How does a small helical binder cover a surface where acidic side chains sit among exposed tyrosines and leucines? Burying the greasy groups pays, but carboxylates resist losing their water unless they get a polar partner. That was the problem on this target, a DUF3848 domain-containing protein from Bacillota.

Target sequence: MTNDELNTALYEKMFAEQETYRAWLLSQPSEEILNHTYEYTVREDILLSMEYNDLPDAQAKALLKSPTPLADIFKDWEHKETGYMEDIWQTVADRAKSEVQKQKKKEDKER

Starting 66-residue minibinder: QYKRKGGNGLSKEELIEIANERRAESLSRLADELENEGDNLSEEEKEELKQVLFYTYLYIYFLFNQ

Computed backbone of the complex, before any changes:
Amino acid sequence: MTNDELNTALYEKMFAEQETYRAWLLSQPSEEILNHTYEYTVREDILLSMEYNDLPDAQAKALLKSPTPLADIFKDWEHKETGYMEDIWQTVADRAKSEVQKQKKKEDKER
Amino acid sequence: QYKRKGGNGLSKEELIEIANERRAESLSRLADELENEGDNLSEEEKEELKQVLFYTYLYIYFLFNQ
């Protein structure tokens, strides 16, 4: 198989996997759907990345061996450290510093 | 069904722009399917789910575009 044929086969497998996932979600109670909206959306991003990019033959073949390559990749994404909580904390700290500075300016004016 | 484009890939900026558009389309499709095929859901549940889908889009949009 050519590289394009391998990557197309992988993309089509992942696309079908997502269609199955969507059908499953539509059959679930609302609470279950709510709990999976983030995964659904990230899976769509993973699928888009496969639409525009090619993997080397060995990597495409390895992913094709999985019955659920999309779910496998999402699980890896879920465990990836993105720095999100560090950014949250930095935002809290920056605002707190700004509030301290506002209070110091107010106190200096009142002296 | 989207057709794979392949090739050299896209720049980071191009991929982000397409991803934002594709997310909106994908969530709109799911919202339509909930409305038309969610027989097990009340109208209030459908509306609540559509709102959560919209907020999910905004969350991811700001995470990757700020």
């Amino acid at each position: 198989m050519t590289n394009d044929e391998l990557n197309t086969a992988l993309y089509e497998k992942m696309f079908a996997e997502q269609e199955t996932y969507r059908a499953w979600l539509l059959s679930q109670p609302s609470e279950e759907i709510l709990n999976h909206t983030y995964e659904y959306t990230v899976r769509e991003d993973i699928l888009l990345s496969m639409e525009y990019n090619d993997l080397p033959d060995a990597q495409a073949k390895a992913l094709l061996k999985s019955p659920t390559p999309l779910a496998d990749i999402f699980k890896d994404w879920e465990h990836k450290e993105t720095g999100y909580m560090e950014d949250i904390w930095q935002t809290v700290a920056d605002r707190a510093k700004s509030e301290v500075q506002k209070q110091k300016k107010k106190e200096d004016k009142e002296r | 069904q989207y057709k794979r484009k392949g090739g050299n890939g896209l720049s980071k900026e191009e991929l982000i722009e397409i991803a934002n558009e594709r997310r909106a389309e994908s969530l709109s499709r799911l919202a339509d399917e909930l409305e038309n095929e969610g027989d097990n859901l009340s109208e209030e549940e459908k509306e609540e789910l559509k709102q959560v889908l919209f907020y999910t889009y905004l969350y991811i949009y700001f995470l990757f575009n700020q």

All structures and binding effects here were computed rather than measured, and may be mistaken. Each trial was built on the current lead and compared with it, and only improvements were carried forward. Residues are the binder's unless labelled as the target's.

Trial 1 made Y59L in helix 2, where contacts were unknown because the starting design had no reliable pose. The edit was classed as neutral for predicted affinity. The pose stayed uncertain, leaving nothing to interpret.

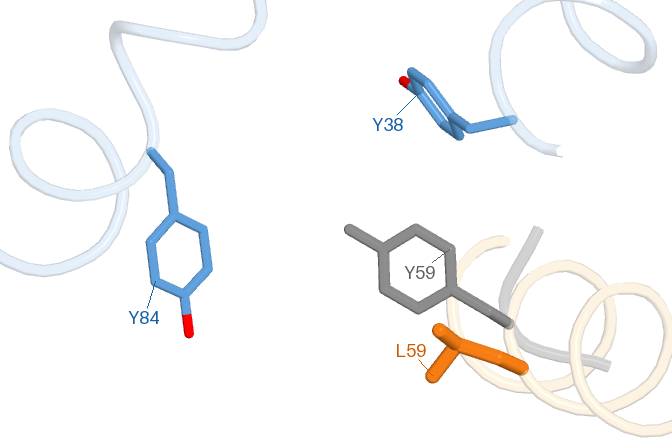
Y59L near target Y38 and Y84, with the old side chain gray, the new one orange and target residues blue. The close-ups each come from a single predicted structure, whose polar contacts are dashed; only those that persist from model to model count as bonds in the text.

Trial 2 made N40H in the loop between the helices, again without known contacts. Predicted affinity increased, and this became the current lead. H40 hydrogen-bonded to the backbone of target L26, S27 and Q28 and rested against target S27, so the imidazole probably helped anchor the loop.

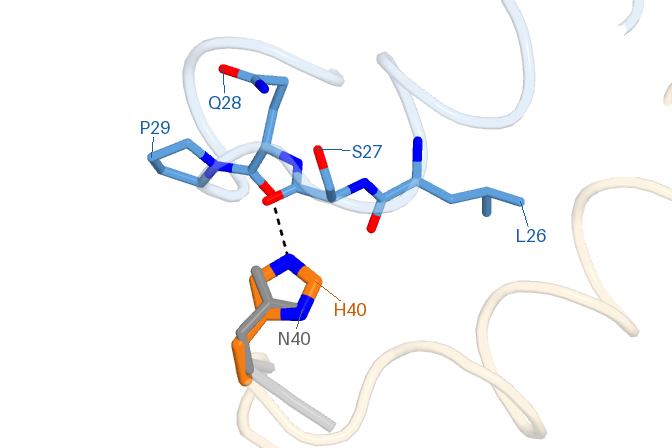
N40H beside target L26, S27, Q28 and P29.

Trial 3, Q1M, changed an N-terminal residue lying against target F15. With it, modelled binding held steady. Methionine also reached target Y11 and E12, but extra contact at a potentially mobile chain end may be worth little.

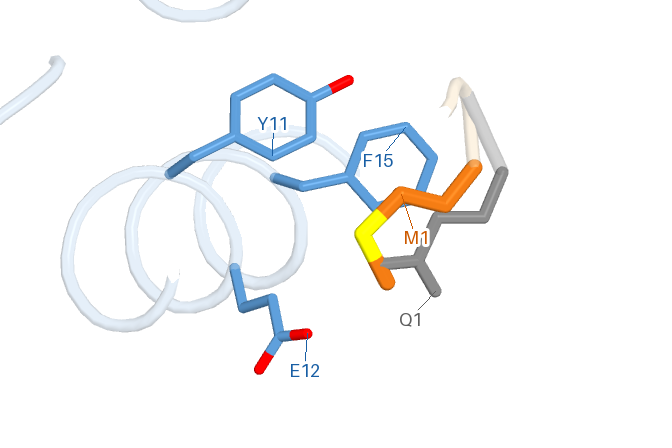
Q1M with target Y11, E12 and F15.

Trial 4, L34K, replaced a helix 1 leucine that contacted target L26. Predicted binding was severely impaired. No dependable pose remained, plausibly because a charge was costly in this hydrophobic contact.

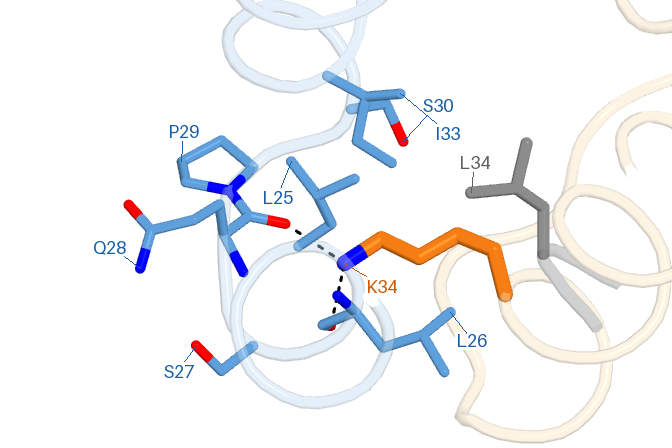
L34K near target L26, S30 and I33.

Trial 5 paired L34Y, at that same contact, with K5R in the N-terminal loop. K5 had made a salt bridge and a backbone hydrogen bond with target E51 and touched target Y52. The variant's computed binding trailed the current lead's by far. It could not be placed reliably; tyrosine may have been too bulky, though neither edit was isolated.

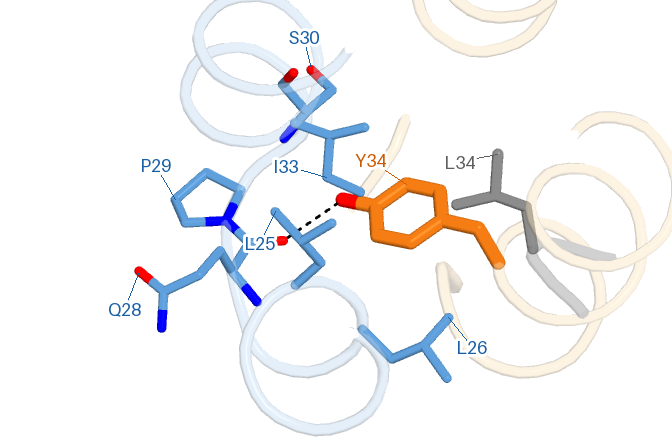
L34Y near target L25, L26 and I33.

Trial 6 made L30I in helix 1, where leucine nestled against target R22, L26 and Y40. The variant was predicted to bind worse. Isoleucine kept only target Y40, while G7 and L15 lost target Y52 and R23 lost target T41. Branching nearer the backbone probably spoiled the fit and shifted the binder.

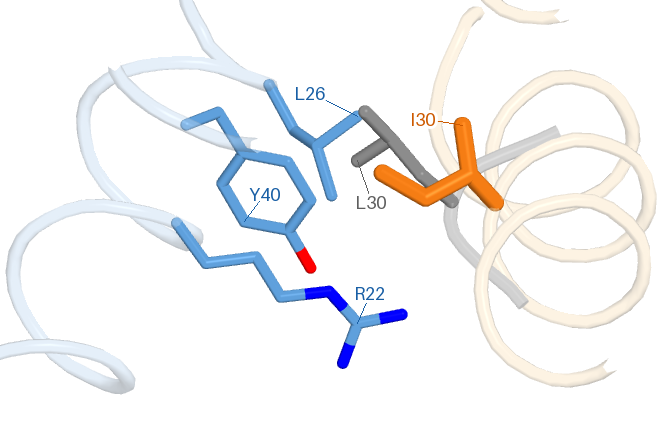
L30I with target R22, L26 and Y40.

Trial 7 combined K3R, R4Y and E37W. K3 and E37 had only grazed target E51 and L26, respectively, whereas R4 formed salt bridges with target D4 and D54 and hydrogen bonds with target T8 and N53. The prediction classed the set as strongly affinity-reducing. No credible pose emerged, and removing the arginine's network was the likeliest cause, though unproven.

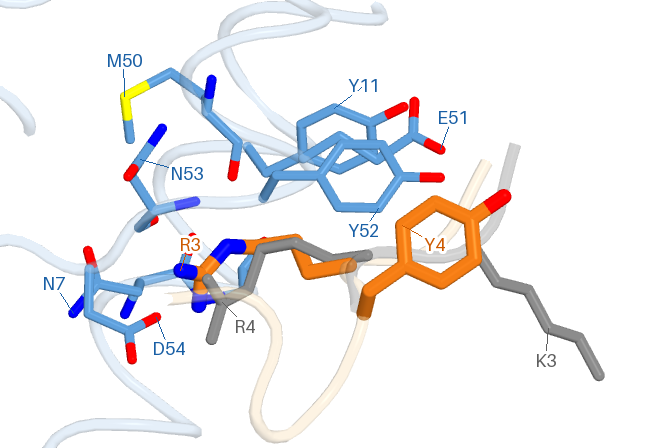
R4Y and K3R laid onto the earlier pose, near target T8, Y11, E51 and D54.

Trial 8 made G6Y and L49Q. G6 had shared a backbone hydrogen bond with target E51, and L49 in helix 2 sat against target S30, I33 and L34. Predicted affinity decreased sharply. The placement became uncertain, perhaps because the loop lost glycine's flexibility or an amide suited the greasy patch poorly.

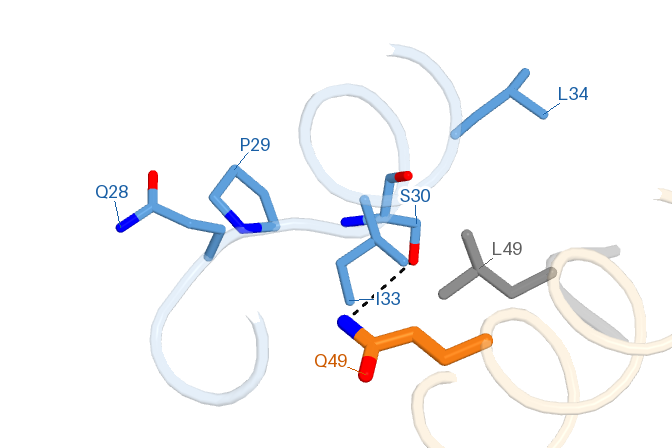
L49Q facing target S30, I33 and L34.

Trial 9 combined K5R, at the target E51 contact, with R23E in helix 1, where arginine touched target T41 and paired with target D45. With these edits, modelled binding weakened. R5 held no stable contact, and G7 and L27 lost target Y52 and Y40, respectively. E23 sat close to target D45, suggesting charge repulsion.

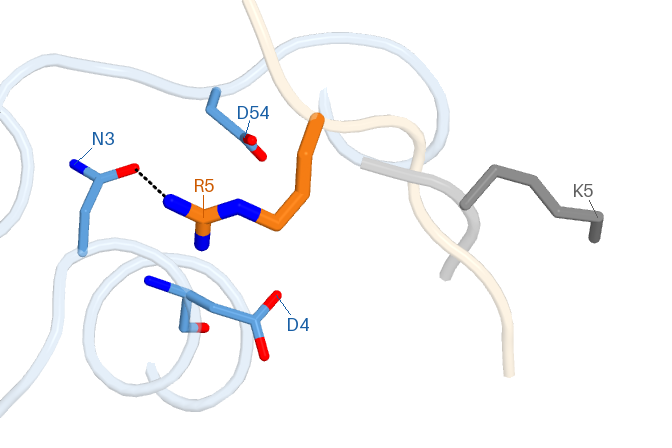
K5R near target N3, D4 and D54, with the old binder laid onto the new pose.

Trial 10 made R23K, E37Y and L49M, changing the salt bridge to target D45, a glancing contact with target L26 and the packing around target I33. Predicted binding was badly impaired. Without a trustworthy pose, contacts could not explain why.

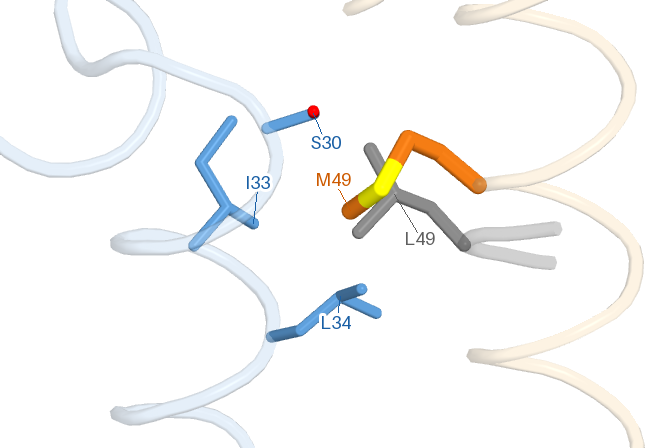
L49M with target S30, I33 and L34.

Trial 11 combined L10M, L30A and E33Q. Loop residue L10 had touched target Y52, L30 and E33 both met target L26, and E33 formed a salt bridge with target R22. Computed binding fell far behind the current lead's. The pose was unresolved; alanine may have left a gap, but the other edits could have contributed.

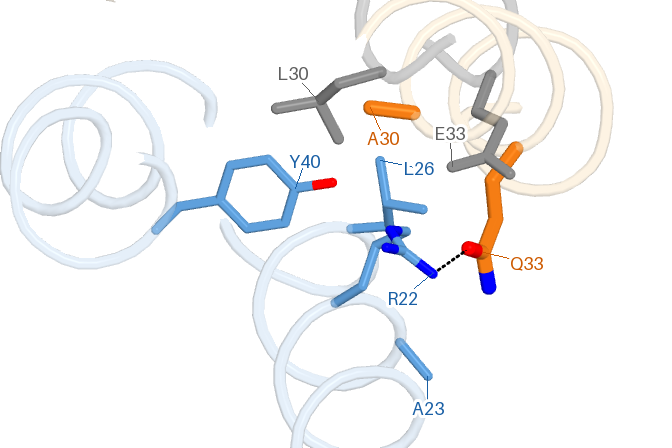
E33Q and L30A near target R22, L26 and Y40.

Trial 12 made G7N and I60F. The G7 backbone had hydrogen-bonded to target Y52 and D54, and I60 in helix 2 lay against target Y38 and T41. The variant was predicted to bind far better and became the current lead. F60 added target V42, N7 kept only the bond to target Y52, and N8 and S26 settled against target Y52 and Y40, respectively. The larger ring plausibly filled its patch better, although the loop edit may share the credit.

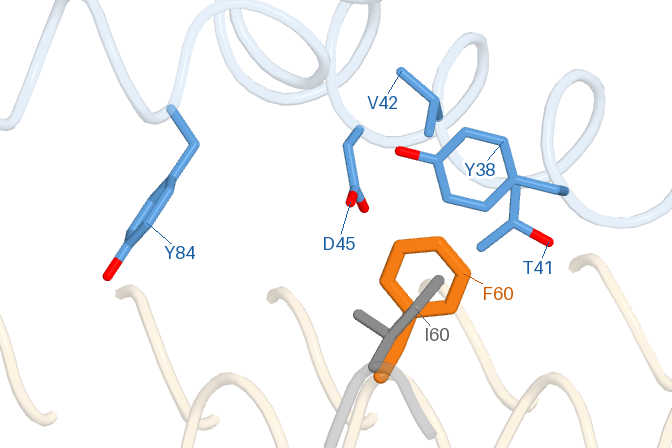
I60F beside target Y38, T41 and V42.

Trial 13 combined N8K, L34V and L49I, at positions touching target Y52, target L26 and the patch around target I33, respectively. The set was classed as enhancing predicted affinity, and all three edits entered the current lead. K8 and I49 kept their partners, V34 only brushed target L26, and E48 gained target L34, while E33 lost its salt bridge. Compact hydrophobic side chains may have let the helices reseat, but no edit could be singled out.

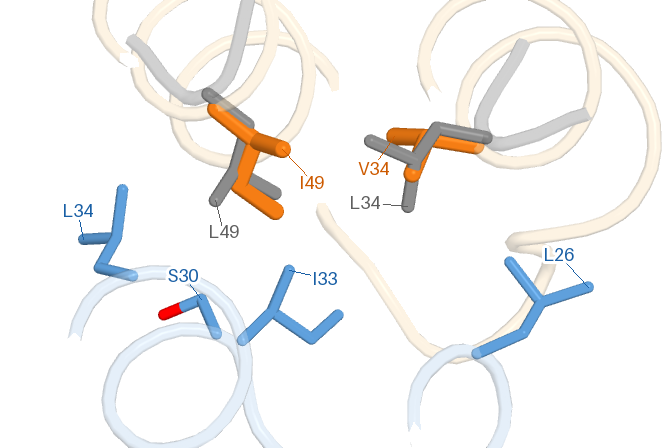
L49I and L34V with target L26, S30, I33 and L34.

Trial 14 made K3E and E48L. K3 had skimmed target Y11 and E51, and E48 in helix 2 leaned on target L34. Predicted affinity was maintained. Both positions kept their contacts, suggesting that neither charge mattered much.

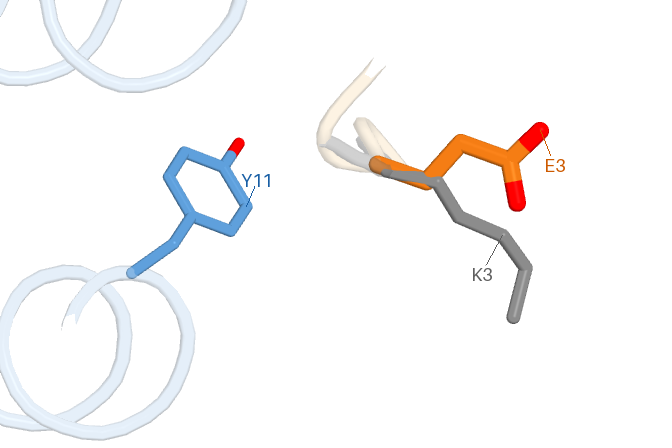
K3E beside target Y11.

Trial 15 paired R4N with N7Y, replacing the arginine bridging target D4 and D54 and the asparagine whose backbone bonded to target Y52. With both, modelled binding weakened. N4 moved to target E51 and Y52, Y7 met target Y52 and N53, and K5 lost its contacts. The loop had apparently slipped, giving up its salt bridges.

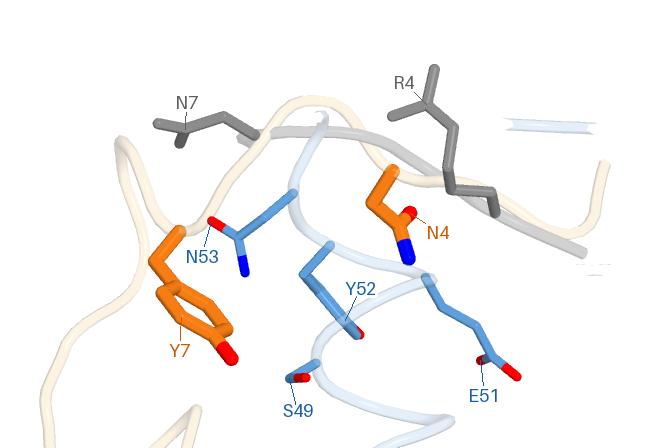
R4N and N7Y near target E51, Y52 and N53, with the old binder laid onto the new pose.

Trial 16 made K8V, E33D and E48L. K8 had touched target Y52, E33 target R22 and L26, and E48 target L34. Predicted binding was preserved. V8 and L48 kept their partners, and the shorter D33 lost target R22, a contact that seemed dispensable here.

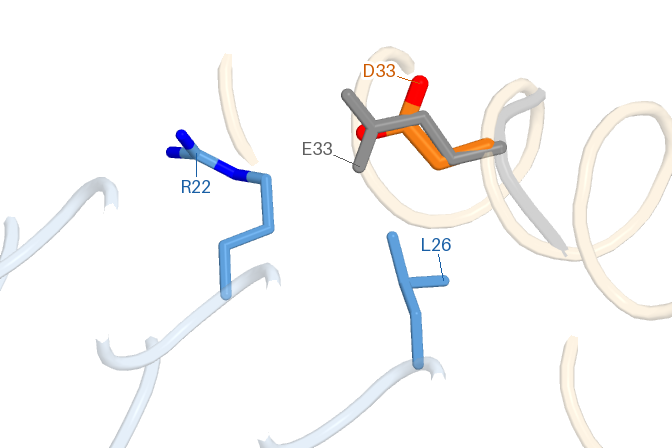
E33D with target R22 and L26.

Trial 17 tried E48F alone at the contact with target L34. Computed binding resembled the current lead's. The ring touched the same leucine, and L30 regained target L26 without evident benefit. Position 48 probably lay on a tolerant rim.

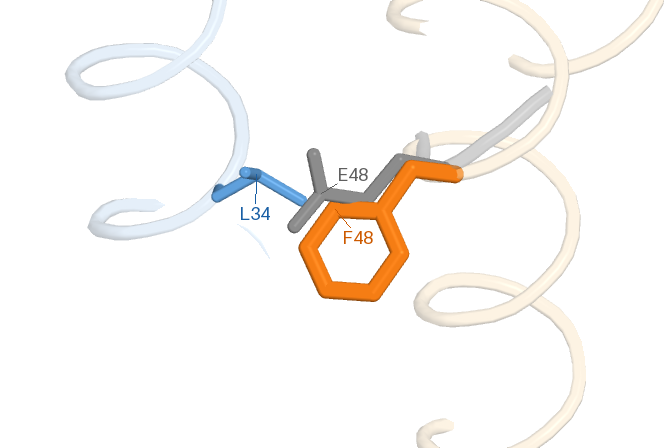
E48F beside target L34.

Trial 18 combined K5R, at the contact with target E51 and Y52, and Y59K, where tyrosine just reached target Y38. The variant was predicted to bind worse. R5 kept all of lysine's interactions and K59 had no lasting contact, a small difference that did not readily explain the drop.

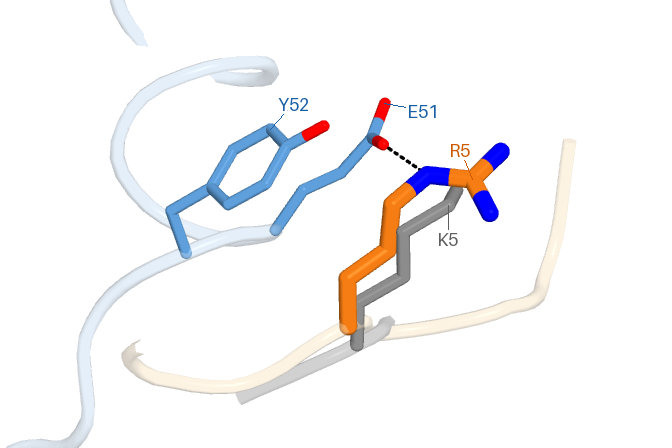
K5R with target E51 and Y52.

Trial 19 made K5L and R23K, at the salt bridges to target E51 and D45, respectively. The prediction classed the pair as strongly affinity-reducing. L5 kept the backbone bond and packing but lost its salt bridge, while K23 retained its own. The missing charge was a plausible cause, though R23K was never tested alone.

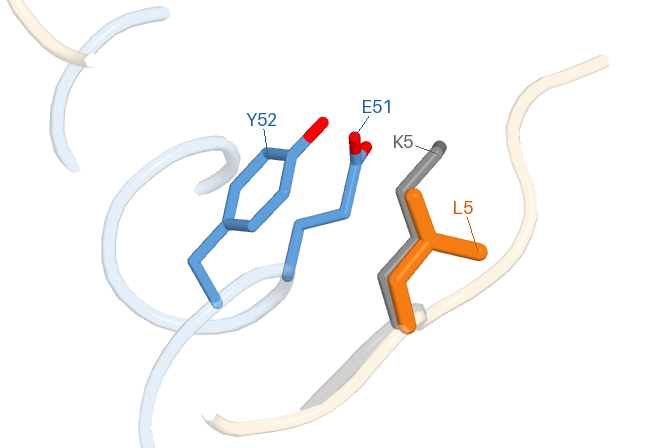
K5L with target E51 and Y52.

The best design overall came from trial 13. It carried G7N, N8K, L34V, N40H, L49I and I60F, had a confidently modelled interface, and was predicted to bind far better than the start.

Its sequence: QYKRKGNKGLSKEELIEIANERRAESLSRLADEVENEGDHLSEEEKEEIKQVLFYTYLYFYFLFNQ

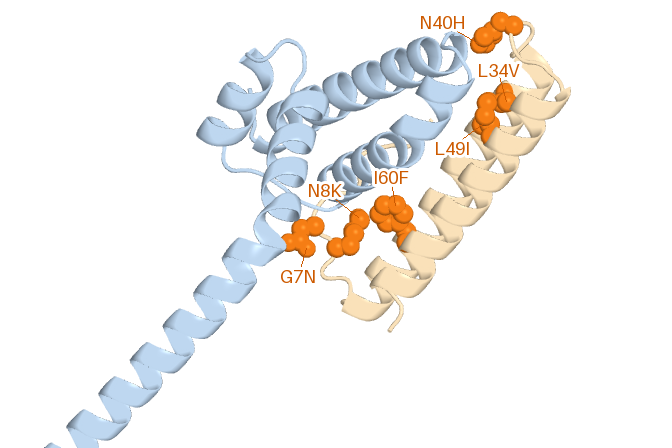
The whole final complex, with the target pale blue, the binder pale orange and side chains that differ from the start as orange spheres.

For this target, the predictions favored positive side chains opposite the acids: R4 for target D4 and D54, K5 for target E51, and R23 for target D45. They favored histidine at 40 for bonding to the target's backbone, the only gain traced to a single edit. Hydrophobic positions did best with particular shapes: leucine at 30 against target Y40, a modest aliphatic residue at 34, isoleucine or leucine at 49 against target I33 and L34, and phenylalanine at 60 over target Y38, T41 and V42. Positions 1, 3 and 48 looked permissive.

The predictions argued against lysine at 34 and isoleucine at 30. On the less direct evidence of combined edits, they also disfavored tyrosine at 6 or 34, alanine at 30, a polar residue at 49, and replacing R4, K5 or R23, including the charge-preserving swaps K5R and R23K.